Side-chain changes in a nanobody against a HigA2-like helix-turn-helix protein

The target is a HigA2-like helix-turn-helix domain-containing protein from a Thiotrichaceae bacterium, and the sequence used may cover only one domain. The site is mostly helical and mixes nonpolar side chains with charged and polar ones. All structures come from computation, as does every verdict on whether a mutation strengthens, weakens or maintains binding; none is measured.

Target sequence: MTTHQTKSSGNVFADLGIEDSANFKIRAELMMAIDQWVHSSRLKQKDAAEILGIKQSRVSDLVNGKIDKFTVDFLINLLALTEQKVELKIKAA

Starting nanobody (VHH): QVQLVESGGALVQPGGSLRLSCAASGFTISNKLMRWYRQAPGKEREWVAGMTGRGGITSYEDSVKGRFTISRDDARNTVYLQMNSLKPEDTAVYYCNVGDITEYWGQGTQVTVSS

This is the structural model for those sequences.
Amino acid sequence: MTTHQTKSSGNVFADLGIEDSANFKIRAELMMAIDQWVHSSRLKQKDAAEILGIKQSRVSDLVNGKIDKFTVDFLINLLALTEQKVELKIKAA
Amino acid sequence: QVQLVESGGALVQPGGSLRLSCAASGFTISNKLMRWYRQAPGKEREWVAGMTGRGGITSYEDSVKGRFTISRDDARNTVYLQMNSLKPEDTAVYYCNVGDITEYWGQGTQVTVSS
């Protein structure tokens, strides 16, 4: 790859080489979408947990941005319960 | 104790720019999901932008994409919202928010876009 589009992205983990993976970026975006749903719906964490079918402590991890505690598969399944749809776009490098 | 103090709101003309600040104390912002919200008179508070603590991944409400930029300064423990190409529809009180502390809404900072 000869391009240098990698001026600091504001992503400190990418700068360390840990968070270059699409997996990490996808998890972060999915978590943020669920977080937005929780807050826009004005749900208490207990009510969000009931709708999502998970423990309240997991909702707390999500709204606190604890990306490492979640997988892409888990987050996609949660997002479906928020009545949001995920579209995948794959682009050539 | 957790505190978030918003500042930088002002009266500006359409097309103008403002930079809002959110100074945090009682916790370190670098590992927290930080968000900006806004509330216009008579309307519900709406999400504007968010930034993950780890990874620094940002997301924006569609109406502000390309115009607003969330950023942070970990050394100053401060989150910013750079607002460009301001429109009258952006008139609101702007609030920052952290993690699971949904009950901690400071006084906010007033942004008024008017000719």
């Amino acid at each position: 790859m000869t391009t240098h589009q990698t001026k600091s992205s504001g992503n400190v983990f990418a700068d360390l080489g840990i968070e270059d993976s699409a997996n990490f970026k996808i998890r972060a975006e999915l978590m943020m979408a669920i977080d937005q749903w929780v807050h826009s719906s004005r749900l208490k964490q207990k009510d969000a947990a009931e709708i999502l079918g998970i423990k309240q402590s997991r909702v707390s991890d999500l709204v606190n941005g604890k990306i490492d505690k979640f997988t892409v598969d888990f987050l996609i399944n949660l997002l479906a319960l928020t009545e949001q749809k995920v579209e995948l776009k794959i682009k050539a490098a | 104790q957790v505190q978030l103090v918003e500042s930088g709101g002002a009266l500006v003309q359409p097309g103008g720019s403002l930079r809002l600040s959110c100074a945090a104390s009682g916790f370190t912002i670098s590992n927290k999901l930080m968000r900006w919200y806004r509330q216009a008179p008579g309307k519900e508070r709406e999400w504007v932008a968010g930034m993950t603590g780890r990874g620094g991944i940002t997301s924006y409400e569609d109406s502000v994409k390309g115009r607003f930029t969330i950023s942070r300064d970990d050394a100053r423990n401060t989150v910013y919202l750079q607002m460009n190409s301001l429109k009258p529809e952006d008139t609101a009180v702007y609030y920052c928010n952290v993690g699971d502390i949904t009950e901690y809404w400071g006084q906010g900072t007033q942004v008024t876009v008017s000719s």

Residues are numbered sequentially along each chain, not by an antibody scheme. In the starting model, CDR1 of the binder faces target M32, D35 and V63, while CDR2 covers target F24, A28, M32 and I67 and forms salt bridges to E19 and D68. CDR3 reaches target H39 and N64, and the framework meets target Q36, H39 and R42. All mutations are in the binder, and each candidate is built on and compared with the running best, initially the starting design.

(1) S59→H/D100→S is predicted to impair binding. Binder S59 in CDR2 originally rests against target M32, and the backbone of D100 in CDR3 hydrogen-bonds to target N64. The candidate has no reliable pose, so neither the larger ring nor the lost charge can be singled out. The starting design stays.

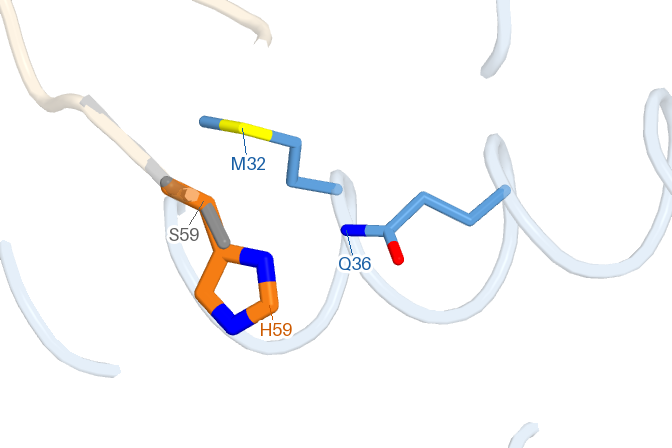
S59→H near target M32 and Q36, overlaid on the earlier pose, with the old side chain gray, the new one orange and target residues blue. In every panel, a dashed line is a polar contact in that particular model; the text follows the consensus of the predictions, so the two can differ.

(2) D100→T/T102→H is also predicted to impair binding and is dropped. Both sites lie in CDR3, where D100 bonds to target N64 and T102 lies against target H39. No dependable pose emerges. Both candidates so far remove the aspartate, which may matter, but each carries a second mutation.

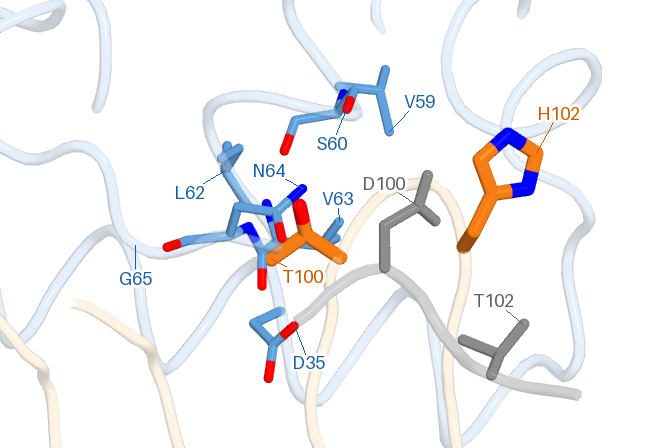
D100→T/T102→H overlaid on the earlier pose, with target D35, S60, V63 and N64.

(3) With T52→V, predicted binding is impaired, and threonine is kept. This CDR2 residue contacts target I67 in the starting model, whereas the valine candidate cannot be placed with confidence. Valine swaps a hydroxyl for a methyl at nearly the same size, so added hydrophobicity alone appears insufficient here.

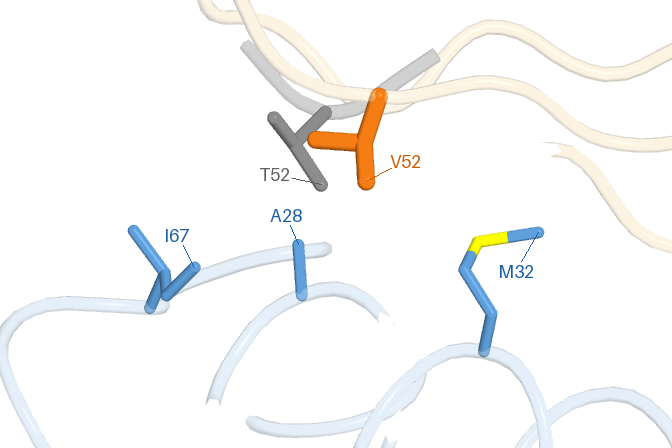
T52→V with target A28, M32 and I67.

(4) T52→M is predicted to improve binding greatly and becomes the running best. Where threonine touched target I67, methionine lies against target A28, M31, M32 and G65. Binder I57 also gains contact with target K25, and binder I101 with target H39. A long, flexible, nonpolar side chain probably fills a surface that the shorter threonine and valine cannot span.

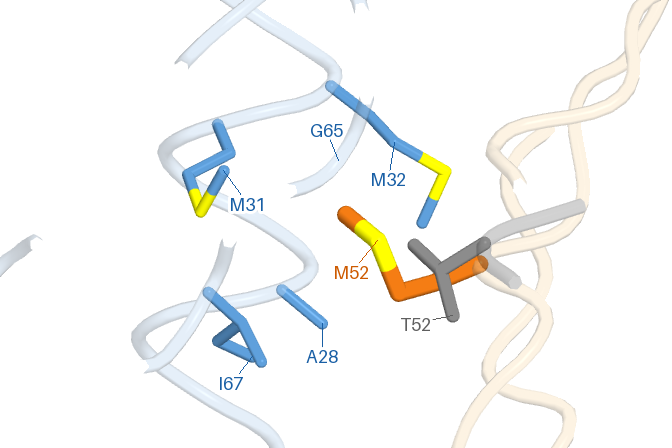
T52→M with target A28, M31, M32, G65 and I67.

(5) I57→L/G99→L is predicted to impair binding severely and is discarded. In the running best, CDR2 residue I57 sits on target K25, A28 and M32, and CDR3 residue G99 only grazes target V63 and N64. The candidate yields no trustworthy pose. Altered branching at 57 or crowding at 99 could be responsible.

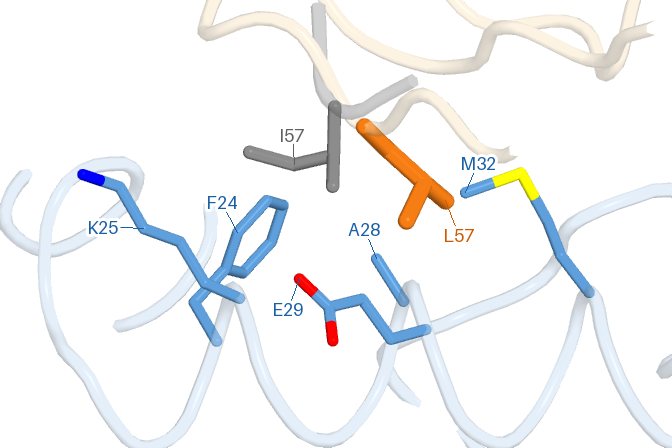
I57→L overlaid on the earlier pose, with target K25, A28 and M32.

(6) R54→N is predicted to impair binding, so arginine remains. Binder R54 in CDR2 forms salt bridges with target E19 and D68 and leans on F24. The shorter, neutral asparagine keeps no lasting contact with the target, which suggests that reach and positive charge are useful in this pose.

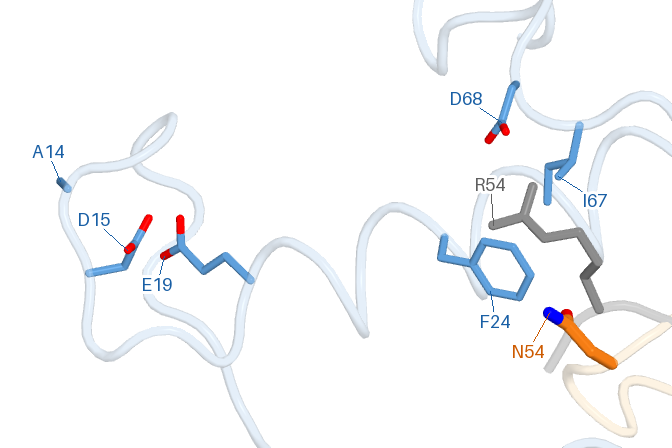
R54→N with target E19, F24 and D68.

(7) For L33→H/R54→N, the prediction is strongly impaired binding, and neither mutation is retained. Binder L33 in CDR1 normally packs against target M32 and D35, but this candidate has no credible pose. The loss exceeds that from R54→N alone, implying an added cost of histidine, perhaps because its polar ring suits target M32 poorly.

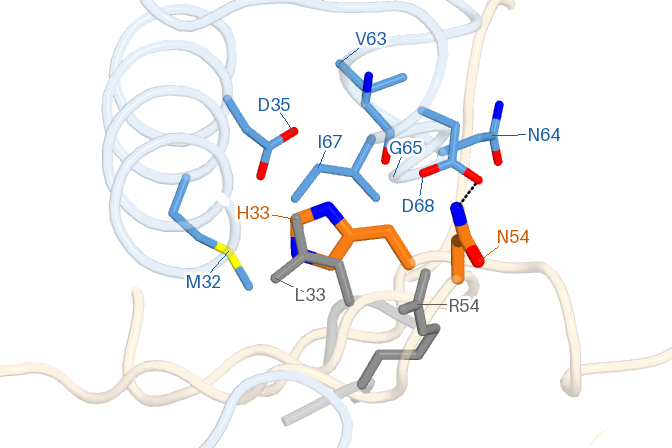
L33→H/R54→N with target M32, D35, I67 and D68.

(8) M52→T/G55→R is predicted to impair binding sharply and is set aside. The reversion removes the methionine that covers target A28, M31, M32 and G65, while arginine replaces a CDR2 glycine that brushes target E19 and F24. The pose is unresolved. Given candidate 4, losing methionine could suffice, leaving the effect of arginine unknown.

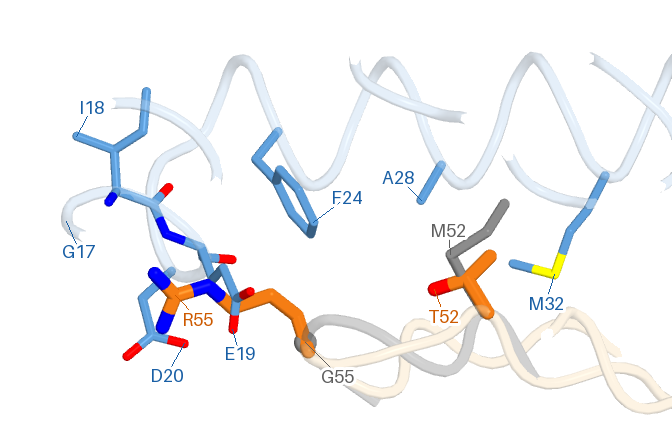
M52→T/G55→R overlaid on the earlier pose, with target E19, F24, A28 and M32.

(9) G53→L is predicted to impair binding, and glycine stays. Neither residue makes a persistent target contact from this CDR2 position, but neighboring binder R54 loses its salt bridge to target E19. The cost is therefore probably indirect, since glycine permits backbone shapes that leucine disfavors.

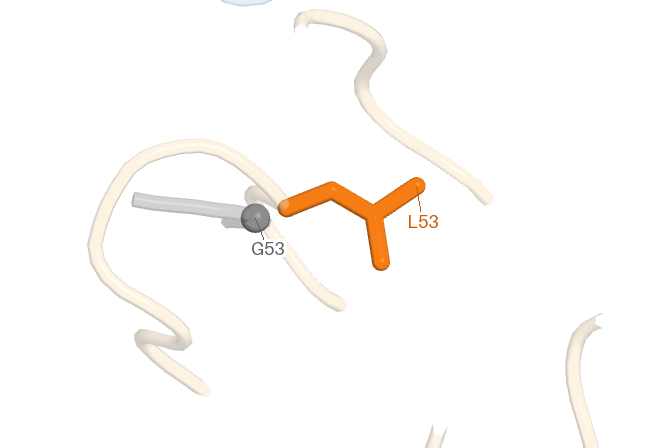
G53→L, with no target residue near enough to be drawn.

(10) L33→Y is predicted to impair binding substantially and is not adopted. Tyrosine keeps leucine's packing against target M32 and D35 and adds a hydrogen bond to the latter, while binder M52 gains target I67. In CDR3, however, D100 loses a hydrogen bond to target Q45 and I101 leaves target H39. These losses may outweigh the gains, though the contacts do not clearly explain so large a drop.

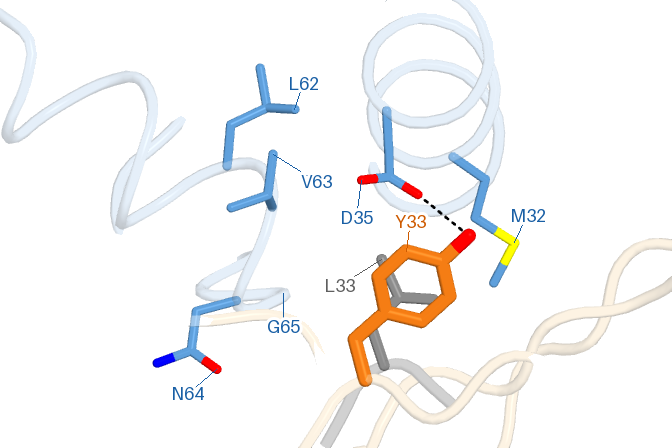
L33→Y with target M32, D35 and V63.

(11) M52→L is predicted to leave binding essentially unchanged, and the running best keeps methionine. Leucine still covers target A28, M31 and G65, giving up M32 but reaching F24 and I67. The backbone of binder G55 also gains a hydrogen bond to target E19. This surface seems to accept either of these larger aliphatic side chains.

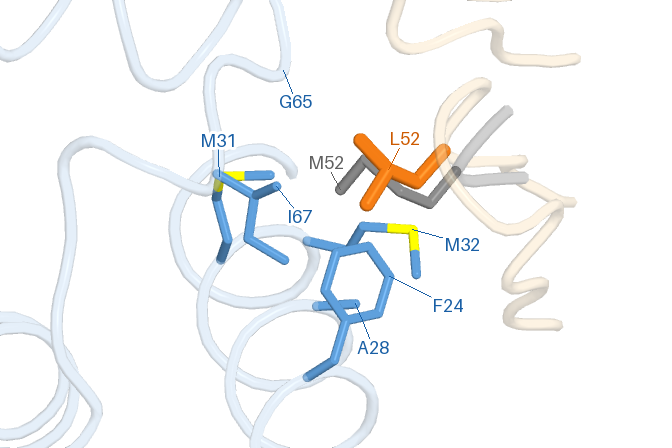
M52→L with target F24, A28, M31, M32, G65 and I67.

(12) L33→Y/G55→E is predicted to improve binding, and both mutations enter the running best. The pose shifts: binder Y33 packs against target M32 and D35, and E55 rests on target F24, which glycine scarcely reached. Binder M52 adds target I67, I101 meets target V38, and the T58 backbone hydrogen-bonds to target K25. Binder R54 gives up target E19, F24 and D68. This candidate differs from candidate 10 only by G55→E, so glutamate makes the difference when tyrosine is present, possibly by favoring the new pose. Its effect without tyrosine is untested.

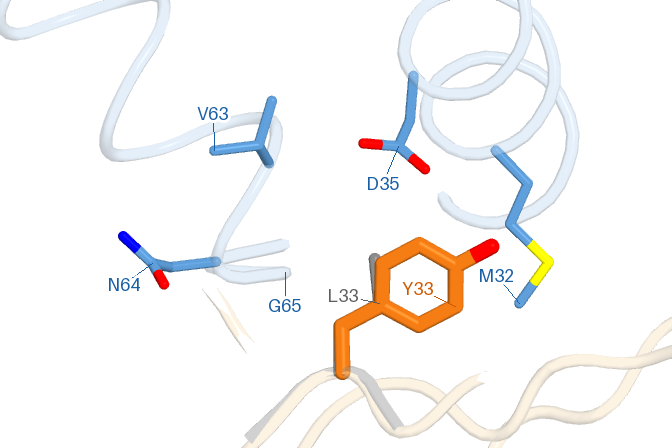
L33→Y with target M32, D35 and V63, the old binder overlaid on the new pose.

(13) R35→T/G53→P is predicted to impair binding severely and is dropped. Binder R35 in CDR1 makes a salt bridge with target D35 and a hydrogen bond to the backbone of target V63, while G53 lightly touches target G65. No reliable pose is found. Threonine lacks arginine's charge and length, and proline restricts the CDR2 backbone, so either could be at fault.

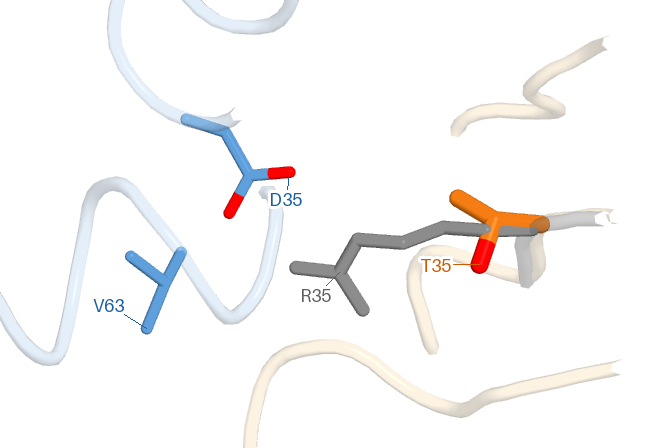
R35→T overlaid on the earlier pose, with target D35 and V63.

(14) Under G53→Y/E55→W, predicted binding is greatly impaired, and the running best stands. Aromatic rings replace the glycine beside target G65 and the glutamate on target F24, and the placement becomes uncertain. The CDR2 loop may not accommodate this bulk, although the two effects cannot be separated.

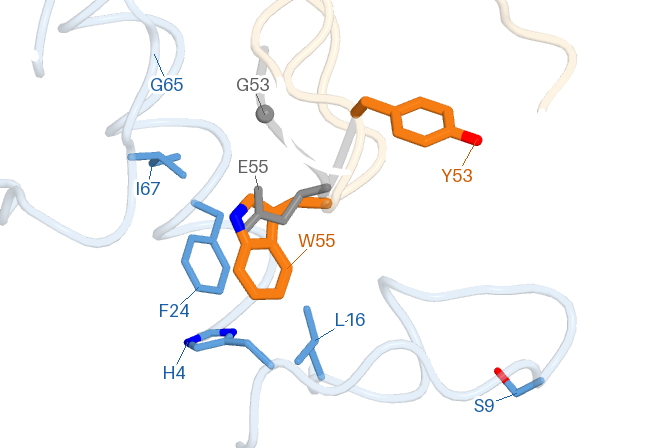
G53→Y/E55→W with target L16, F24, G65 and I67.

(15) R54→K/G99→S is predicted to improve binding, and both mutations are carried forward. Binder R54 has had no stable target contact since the pose shifted, and lysine has none either. Serine at 99 packs against target V63, which glycine only skimmed. Binder D100 now hydrogen-bonds to target Q45 through its backbone instead, and I101 loses target V38. A snugger fit at 99 is a plausible explanation, but neither mutation is tested alone.

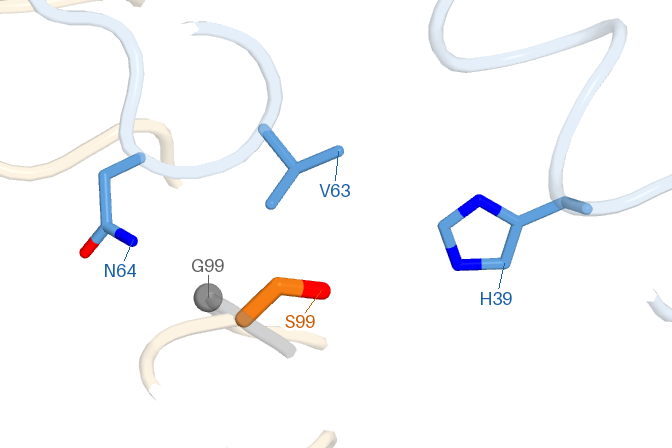
G99→S with target H39, V63 and N64.

(16) M52→D/S59→R is predicted to impair binding heavily and is not kept. Of methionine's contacts with target A28, M31, M32, G65 and I67, aspartate retains only M32. Arginine at 59 loses serine's hydrogen bond to target E29, but packs against target M32, A33 and Q36 and bonds to Q36. The pose moves, bringing binder Y33, K54 and D100 to target G65, F24 and N64, respectively. The binder's backbone bonds to target K25 and Q45 disappear, as does S99's contact with target V63. A short, charged group on a nonpolar surface is a likely cause, though arginine may contribute.

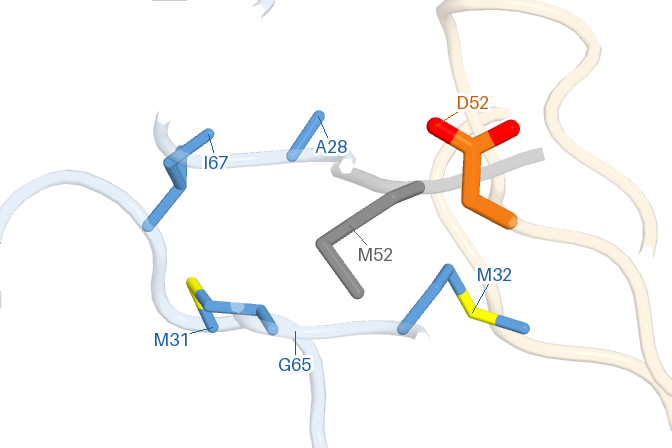
M52→D with target A28, M31, M32, G65 and I67.

(17) M52→F/E103→V is predicted to impair binding greatly, leaving the running best in place. Binder M52 spans the patch around target M31, whereas E103 in CDR3 makes only glancing contact with target H39. The candidate has no convincing pose. A rigid ring may fit less well than methionine or leucine, but an effect of losing the glutamate cannot be excluded.

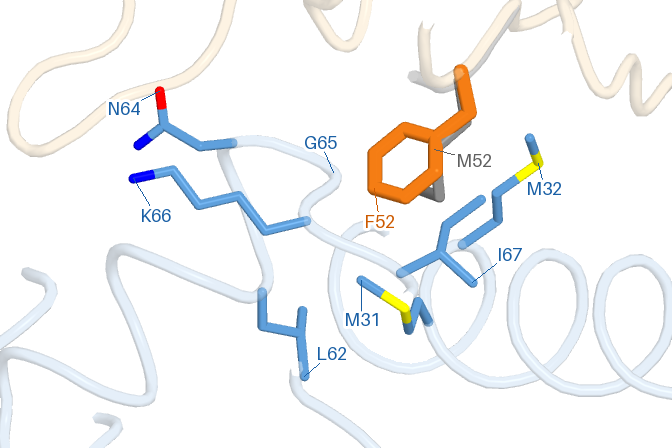
M52→F overlaid on the earlier pose, with target M31, M32, G65 and I67.

The best design overall is candidate 15, which carries L33→Y/T52→M/R54→K/G55→E/G99→S. It has a confidently modelled interface and is predicted to bind far better than the starting nanobody.

Final sequence: QVQLVESGGALVQPGGSLRLSCAASGFTISNKYMRWYRQAPGKEREWVAGMMGKEGITSYEDSVKGRFTISRDDARNTVYLQMNSLKPEDTAVYYCNVSDITEYWGQGTQVTVSS

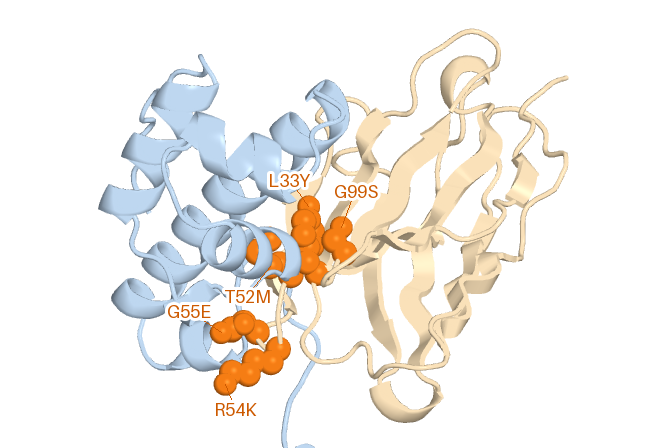
The whole final complex, with the target pale blue, the binder pale orange and side chains that differ from the start as orange spheres.

Against this target, the predictions most clearly favor methionine or leucine at binder position 52, covering the patch around target A28, M31, G65 and I67. Threonine and valine appear too short, and aspartate and phenylalanine fare poorly in the pairs tested. Binder Y33, W47 and S59 surround target M32, while I57 adds nonpolar packing on target K25, A28 and I67. Tyrosine at 33 is favored in company with E55, which lies on target F24, and not alone.

The favored design also keeps binder R35 paired with target D35 and the V63 backbone, a small serine at 99 against target V63, and aromatic Y37 and W105 on target H39. Hydrogen bonds link binder S59 to target E29, and the backbones of binder T58 and D100 to target K25 and Q45. These roles rest on modelled contacts rather than single mutations. The predictions argue against replacing binder G53, and against asparagine at 54 while that position bridges to target E19 and D68. They also caution against judging a mutation by one new hydrogen bond, since it can come with losses elsewhere in the interface.